# Reshaping a minibinder along a helix of CheY

An arginine projects from a helix of the target, the chemotaxis protein CheY from Rhodobacterales, with a tyrosine one turn away and more basic side chains beside it. An 88-residue minibinder is modelled against this surface. Every structure and every effect on binding described here comes from calculation, with no experiment behind it.

Target sequence: MIPTFVVDDVASDRYIARRRLTKNGHFHPIRESADGTEFLERFFATDRPAPDKDTPPELILLDINMPELDGFETIEELKRRRSAADADKQVVALFSSSDNERDQERSQLSGVVEHFFTKPISDAAIEEILETYRARGYL

Starting binder: KIKFDDEDDDEFFYELLKAYEEQNPEDMDIETQEQIVKMFDLIDDYFEENDIEEFDKENLAKAFKALAKEYDIVKKFYEFFKEELGLD

Predicted starting complex, target first:
């Protein structure tokens, strides 16, 4: 089961992500945050048990357009705060309300974003995410 | 207005919550979000319990009307969704 964190300030977009991920059946537990700051606080909370070697990397579904701390700023803070040993323990997928070439280029240059999709999350996008996990040997 | 053409239930509930959120942004605290999601779960349960296979306007109207009599959370949102869906 793939642990998942959905980060998006729009309730409807978080809802459809949870609904489609739940119906797919490969994603559990599914956590949600409405902003990047809350996400970072919860993701780096010190009272979390460390995942074992058999736990798949945590999927982070991250909206670009969030108030205060946007998706790209959130990624930069994730990179800064995580240890080098934890660098392979996340899969990051960015979501945008529109197919913007500038944002696609920024996501590629980030060095951590593995997927860039338009909102709302589709079953096709979920299958592309699952292929990443299959290629890493987790499914 | 939300339409039923070429809809699956996922897209339909997405559009309902989106419409509520757009018209009531100041009401979208976490409790309200949870109540609306719970209401959608009750509608899913109603369809399953009554062996309703078609996701259409008539069956939704039946579910909303029945559930609004039993659940305060459905009654709370009933007038908004009744108008958005064109239900009587």
């Amino acid at each position: 089961m793939i642990p998942t964190f959905v980060v998006d300030d729009v309730a409807s977009d978080r809802y459809i992500a949870r609904r489609r991920l739940t119906k797919n059946g490969h994603f559990h537990p599914i956590r949600e945050s409405a902003d990047g700051t809350e996400f970072l606080e919860r993701f780096f909370a010190t009272d979390r048990p460390a995942p074992d070697k058999d736990t798949p990397p945590e999927l982070i579904l991250l909206d670009i357009n969030m108030p205060e701390l946007d998706g790209f700023e959130t990624i930069e803070e994730l990179k800064r705060r995580r240890s080098a040993a934890d660098a392979d323990k996340q899969v990051v997928a960015l979501f945008s309300s529109s197919d913007n070439e500038r944002d696609q280029e920024r996501s590629q240059l980030s060095g951590v974003v593995e997927h860039f999709f338009t909102k709302p999350i589709s079953d096709a996008a979920i299958e592309e995410i699952l292929e990443t996990y299959r290629a890493r040997g987790y499914l | 207005k939300i339409k039923f053409d070429d809809e699956d239930d996922d897209e339909f509930f997405y559009e309902l919550l989106k419409a509520y959120e757009e018209q009531n942004p100041e009401d979208m605290d976490i409790e309200t979000q949870e109540q609306i999601v719970k209401m959608f779960d009750l509608i899913d349960d109603y369809f399953e319990e009554n062996d309703i296979e078609e996701f259409d306007k008539e069956n939704l109207a039946k579910a909303f009307k029945a559930l609004a009599k039993e659940y305060d959370i459905v009654k709370k949102f009933y007038e908004f969704f009744k108008e958005e869906l064109g239900l009587d």

That arginine is the target's Arg19, and the tyrosine is its Tyr15. Substitutions are always in the binder, and the residues they contact are the target's. Each design is built on and compared with the running best, initially the starting binder.

## 1. D10Y and E21L

In the binder's first helix, Asp10 forms salt bridges with the target's Arg19, Arg20 and Lys23, while Glu21 hydrogen-bonds to Ser12 and the backbone of Ala11 and Ser12. The computed result is much weaker binding. No reliable pose emerges, plausibly because both polar anchors lose their carboxylates.

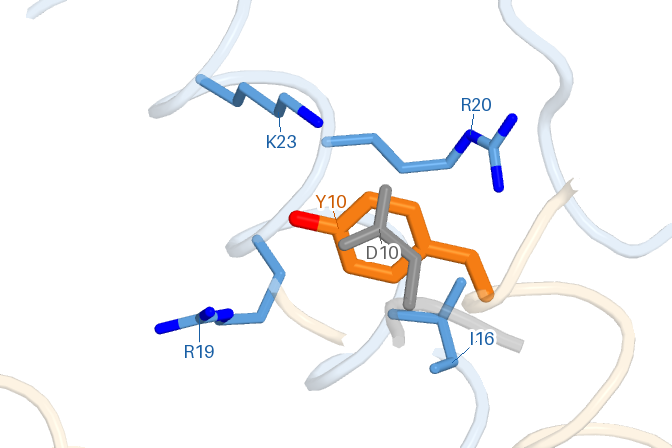
D10Y near the target's Arg19, Arg20 and Lys23, with the old side chain gray, the new one orange and target residues blue. These views use one predicted model apiece and draw its polar contacts as dashes; the text follows the consensus of the predictions, so the two can differ.

## 2. E21H and M28L

Glu21 caps the start of the target helix, and the loop residue Met28 grazes Ala11. Think of this pair as a large predicted downgrade. The model cannot place the binder confidently; histidine may be a poor substitute for a carboxylate facing backbone amides.

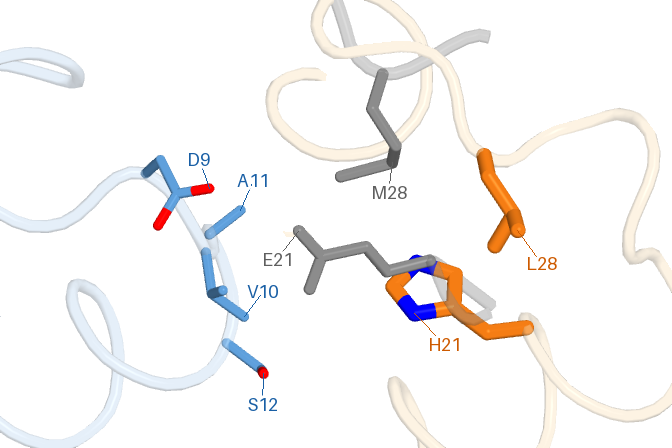
E21H and M28L near the target's Val10, Ala11 and Ser12.

## 3. F13M, Y14W and K18L

All three sit in the first helix. Phe13 rests against the target's Tyr15 and Arg19, and Lys18 brushes Ser12. Tyr14 lies across Ser12, Asp13, Ile16 and Pro120, hydrogen-bonding to Asp13. Introduce these substitutions and predicted binding declines steeply. The pose is uncertain, though tryptophan's bulk and lack of a hydroxyl are reasonable suspects.

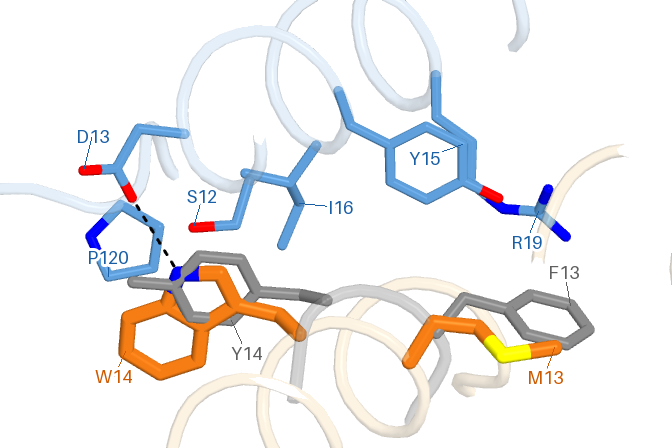
Y14W and F13M among the target's Asp13, Tyr15, Ile16 and Arg19.

## 4. F13Y, K18F and M28N

Phe13 covers the target's Tyr15 and Arg19, whereas Lys18 and Met28 make only glancing contact. Computed binding is far weaker, with no dependable pose. The added hydroxyl at 13 may be hard to accommodate, but the contacts do not identify a cause.

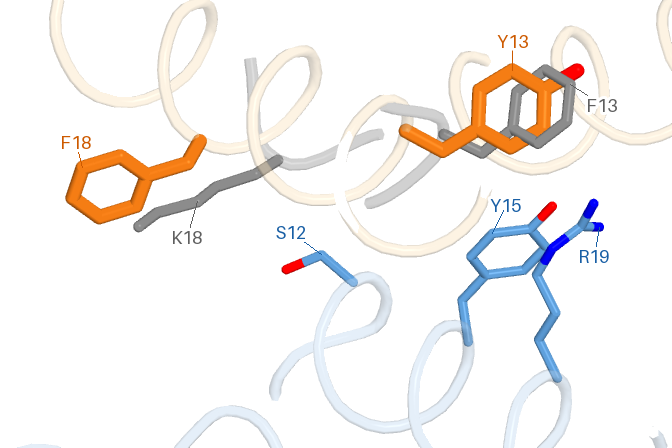
F13Y and K18F beside the target's Ser12, Tyr15 and Arg19.

## 5. Y14L and K18Q

Tyr14 supplies both packing and a hydrogen bond to the target's Asp13, and Lys18 skims Ser12. This counts as a major predicted downgrade. No convincing complex forms, perhaps because leucine keeps the hydrophobicity but loses the ring's reach and hydroxyl.

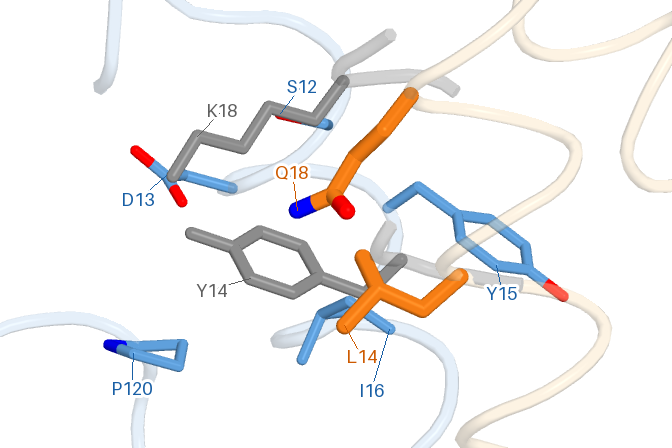
Y14L and K18Q near the target's Ser12, Asp13 and Ile16.

## 6. E11T and Q33E

Glu11 pairs with the target's Arg20. Gln33, in the binder's second helix, touches Ala11 and hydrogen-bonds to Arg14. Make both substitutions and predicted binding improves, giving a new running best.

Thr11 holds Arg20 through a hydrogen bond. Glu33 keeps the Ala11 contact and forms a salt bridge with Arg14, while the binder's Leu17 now reaches Ala11 too. The new ion pair may outweigh repulsion from the target's nearby Glu32, although neither substitution is tested alone.

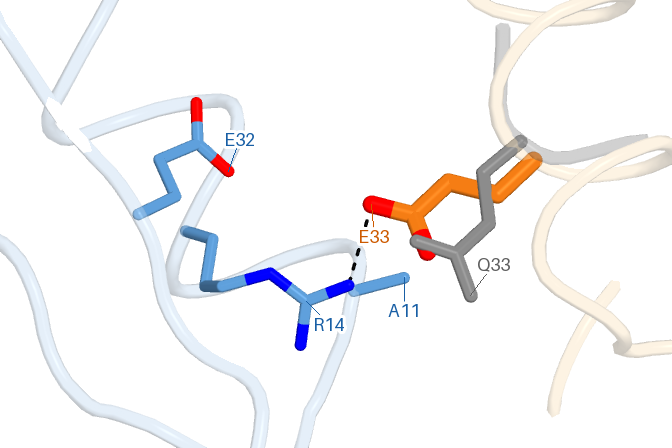
Q33E with the target's Ala11, Arg14 and Glu32.

## 7. E21M and D44E

Glu21 hydrogen-bonds at the target's Ala11 and Ser12, and Asp44, in the second helix, pairs with Arg19. The calculation gives much weaker binding.

Met21 touches Val10 but loses the hydrogen bonds, while Glu44 keeps its salt bridge. Elsewhere, the binder's Asp10 lets go of Arg20 and its Phe13 leaves Arg19. Losing the helix cap is the likeliest explanation.

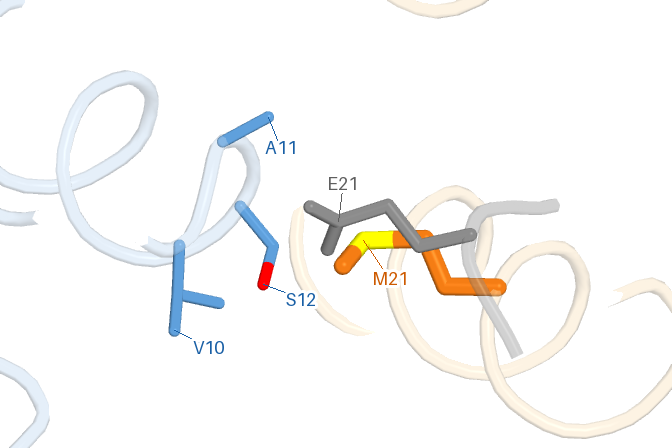
E21M beside the target's Val10, Ala11 and Ser12.

## 8. D10N, F13Y and Y14Q

Asp10 engages the target's basic cluster, Phe13 its Tyr15 and Arg19, and Tyr14 the surface around Ile16. Regard this as a severe predicted downgrade. The binder finds no settled position, possibly because a charge and a broad aromatic contact disappear together.

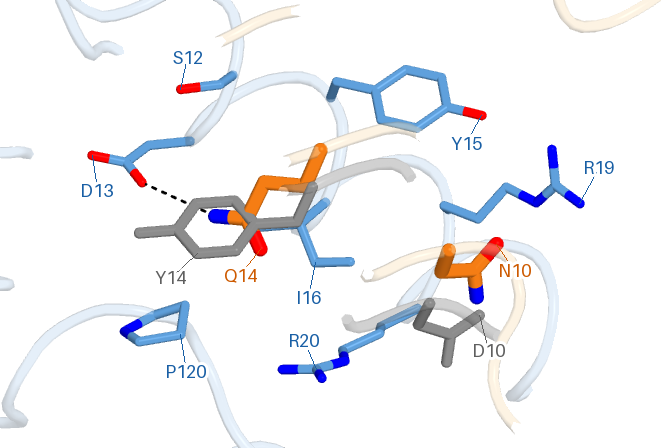
Y14Q and D10N near the target's Asp13, Ile16, Arg19 and Arg20.

## 9. D9N and Y14E

Asp9, in the first helix, pairs with the target's Arg19 and Lys23, and Tyr14 bonds to Asp13. Introduce these and modelled binding falls sharply, without a trustworthy pose. Glutamate would give up the ring's packing and bring negative charge toward Asp13.

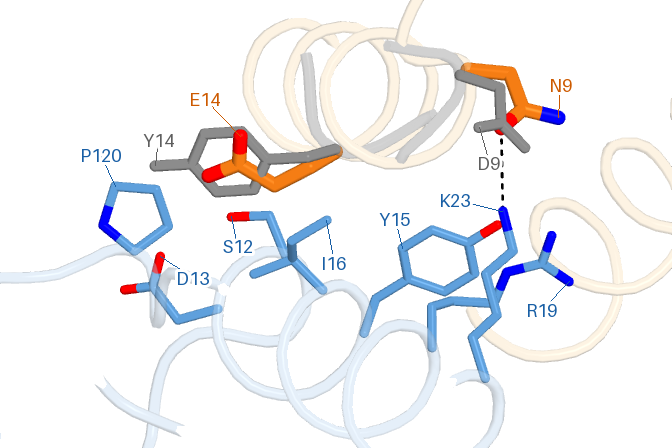
Y14E and D9N near the target's Asp13, Arg19 and Lys23.

## 10. L17V and E21W

Leu17, in the first helix, sits against the target's Ala11, Ser12 and Tyr15, next to the Glu21 cap. Computed binding is greatly weakened, and the placement is unreliable. Valine probably fills less of the space, and tryptophan cannot accept the capping hydrogen bonds.

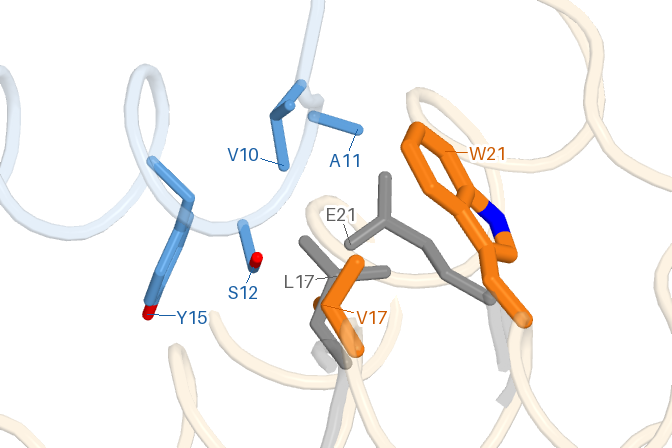
E21W and L17V, laid onto the earlier design's pose, near the target's Ala11, Ser12 and Tyr15.

## 11. D10Q and Y14Q

Asp10 pairs with the target's Arg19, Arg20 and Lys23, while Tyr14 spans Ser12 to Pro120. Think of the double glutamine as a large predicted step down. No credible pose results; neutral amides presumably replace neither the charge nor the ring.

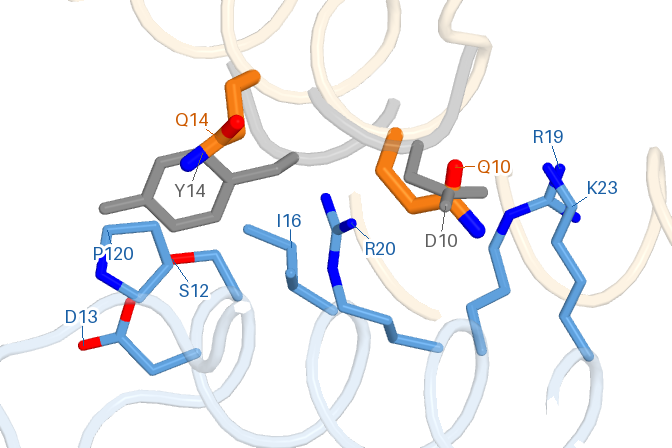
D10Q and Y14Q near the target's Asp13, Ile16, Arg19 and Lys23.

## 12. D9K and L17F

Asp9 forms salt bridges with the target's Arg19 and Lys23, and Leu17 contacts Ala11, Ser12 and Tyr15. Introduce both and you get a predicted improvement, so this becomes the running best.

Phe17 meets the same residues with a larger, flatter surface. Lys9 gives up the salt bridges and sits near the like charge of Arg19, and the binder's Asp10 loses Arg20. Better packing at 17 may pay for these losses, but nothing isolates it.

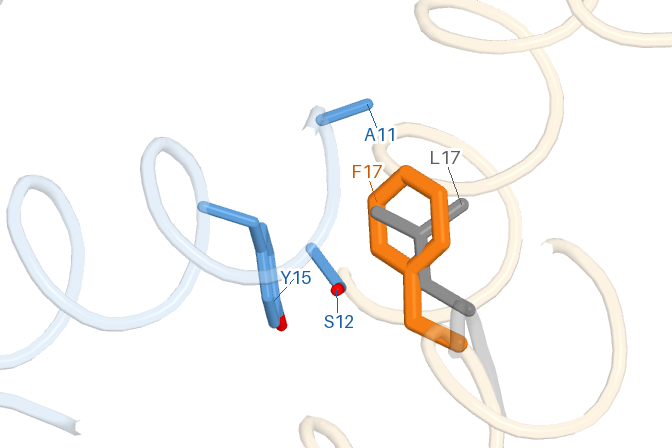
L17F against the target's Ala11, Ser12 and Tyr15.

## 13. E21K and E33L

Glu21 caps the target helix, and Glu33 touches Ala11 and pairs with Arg14. The computed outcome is far weaker binding, with no secure pose. Lysine likely suits the positive end of the helix dipole poorly, and leucine cannot form the salt bridge.

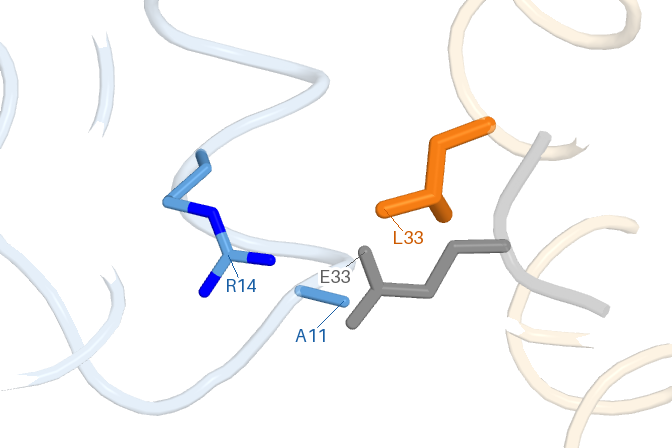
E33L beside the target's Ala11 and Arg14.

## 14. K9R, D10E and Y14E

Lys9 lies near the target's Arg19, Asp10 pairs with Arg19 and Lys23, and Tyr14 bonds to Asp13. Consider this a heavy predicted downgrade. The pose is unresolved. With charge conserved at 9 and 10, suspicion falls mainly on the lost tyrosine.

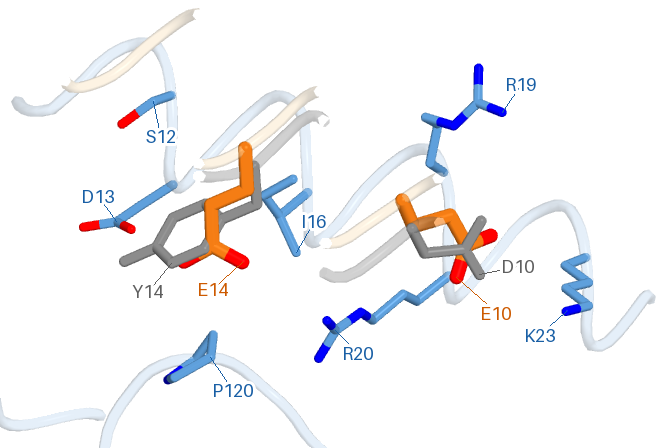
Y14E and D10E near the target's Asp13, Ile16, Arg19 and Lys23.

## 15. D27T and D72E

Neither Asp27, in a loop, nor Asp72, in the fourth helix, steadily touches the target. Introduce these and predicted binding hardly shifts. The new side chains also make no lasting contact, which probably explains it, and the running best stands.

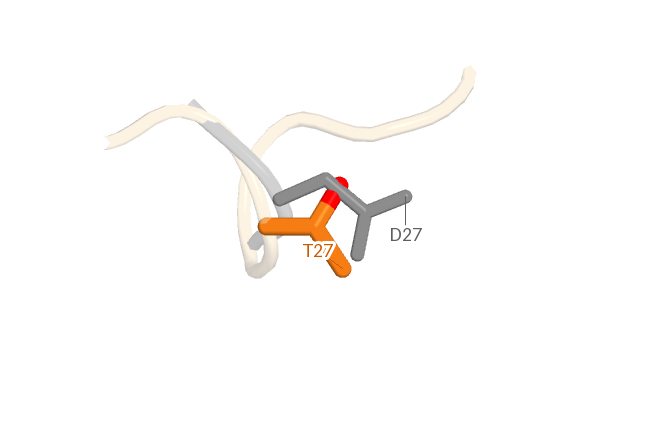
D27T, with no target residue close enough to be drawn.

## 16. D8Y and K18T

Asp8, in the loop before the first helix, pairs with the target's Arg20, and Lys18 grazes Ser12. Computed binding is much weaker, and the binder's position is doubtful. Tyrosine removes an ion pair, while β-branched threonine may unsettle the helix.

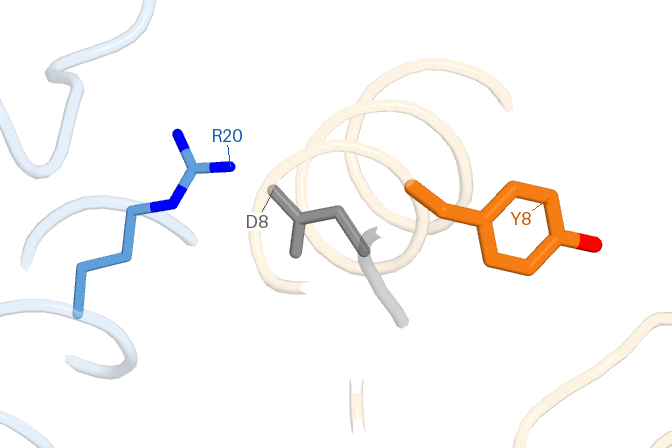
D8Y, laid onto the earlier design's pose, beside the target's Arg20.

## 17. F12V, D27T and M28F

Phe12, in the first helix, and Asp27 have no steady target contact, while Met28 just reaches Ala11. Think of this set as a predicted upgrade; all three are kept.

Phe28 now rests on Ala11, whereas Val12 and Thr27 still lack stable contacts. The binder's Glu21 picks up Val10, and its Phe13 loses Tyr15. Since D27T changed little alongside D72E, the new ring is a plausible contributor, though an indirect effect of Val12 remains possible.

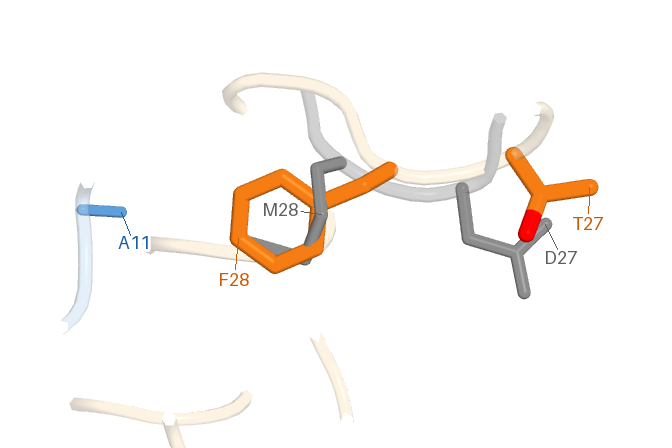
M28F and D27T near the target's Ala11.

## What this target wants

Design 17 is the best overall, with a confidently modelled interface and far stronger predicted binding than the start. It carries D9K, E11T, F12V, L17F, D27T, M28F and Q33E.

Final binder: KIKFDDEDKDTVFYELFKAYEEQNPETFDIETEEQIVKMFDLIDDYFEENDIEEFDKENLAKAFKALAKEYDIVKKFYEFFKEELGLD

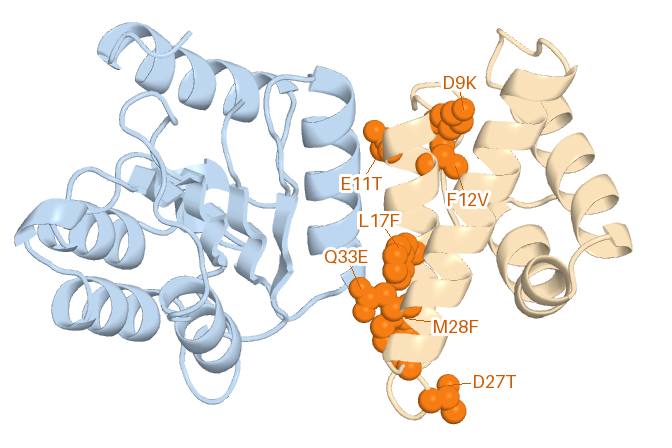
The final complex, with the target pale blue, the binder pale orange and side chains that differ from the start as orange spheres.

The predictions favor keeping the binder's Glu21 as a cap at the target's Ala11 and Ser12, and its Tyr14 across Asp13, Ile16 and Pro120. They also favor acids at binder positions 10 and 44 for Arg19 and at 33 for Arg14. Position 9 need not be acidic, and threonine serves at 11 opposite Arg20.

For packing, they favor phenylalanine at binder position 13 against Arg19 and at 17 and 28 around Ala11, with the binder's Phe17, Val37 and Phe40 covering Tyr15.

Avoid replacing the binder's Asp10, Tyr14 or Glu21, and be wary of changing its Asp8, Phe13 or Lys18. Every design that alters one of these has much weaker predicted binding, although each also carries other substitutions, so the individual costs remain inferences.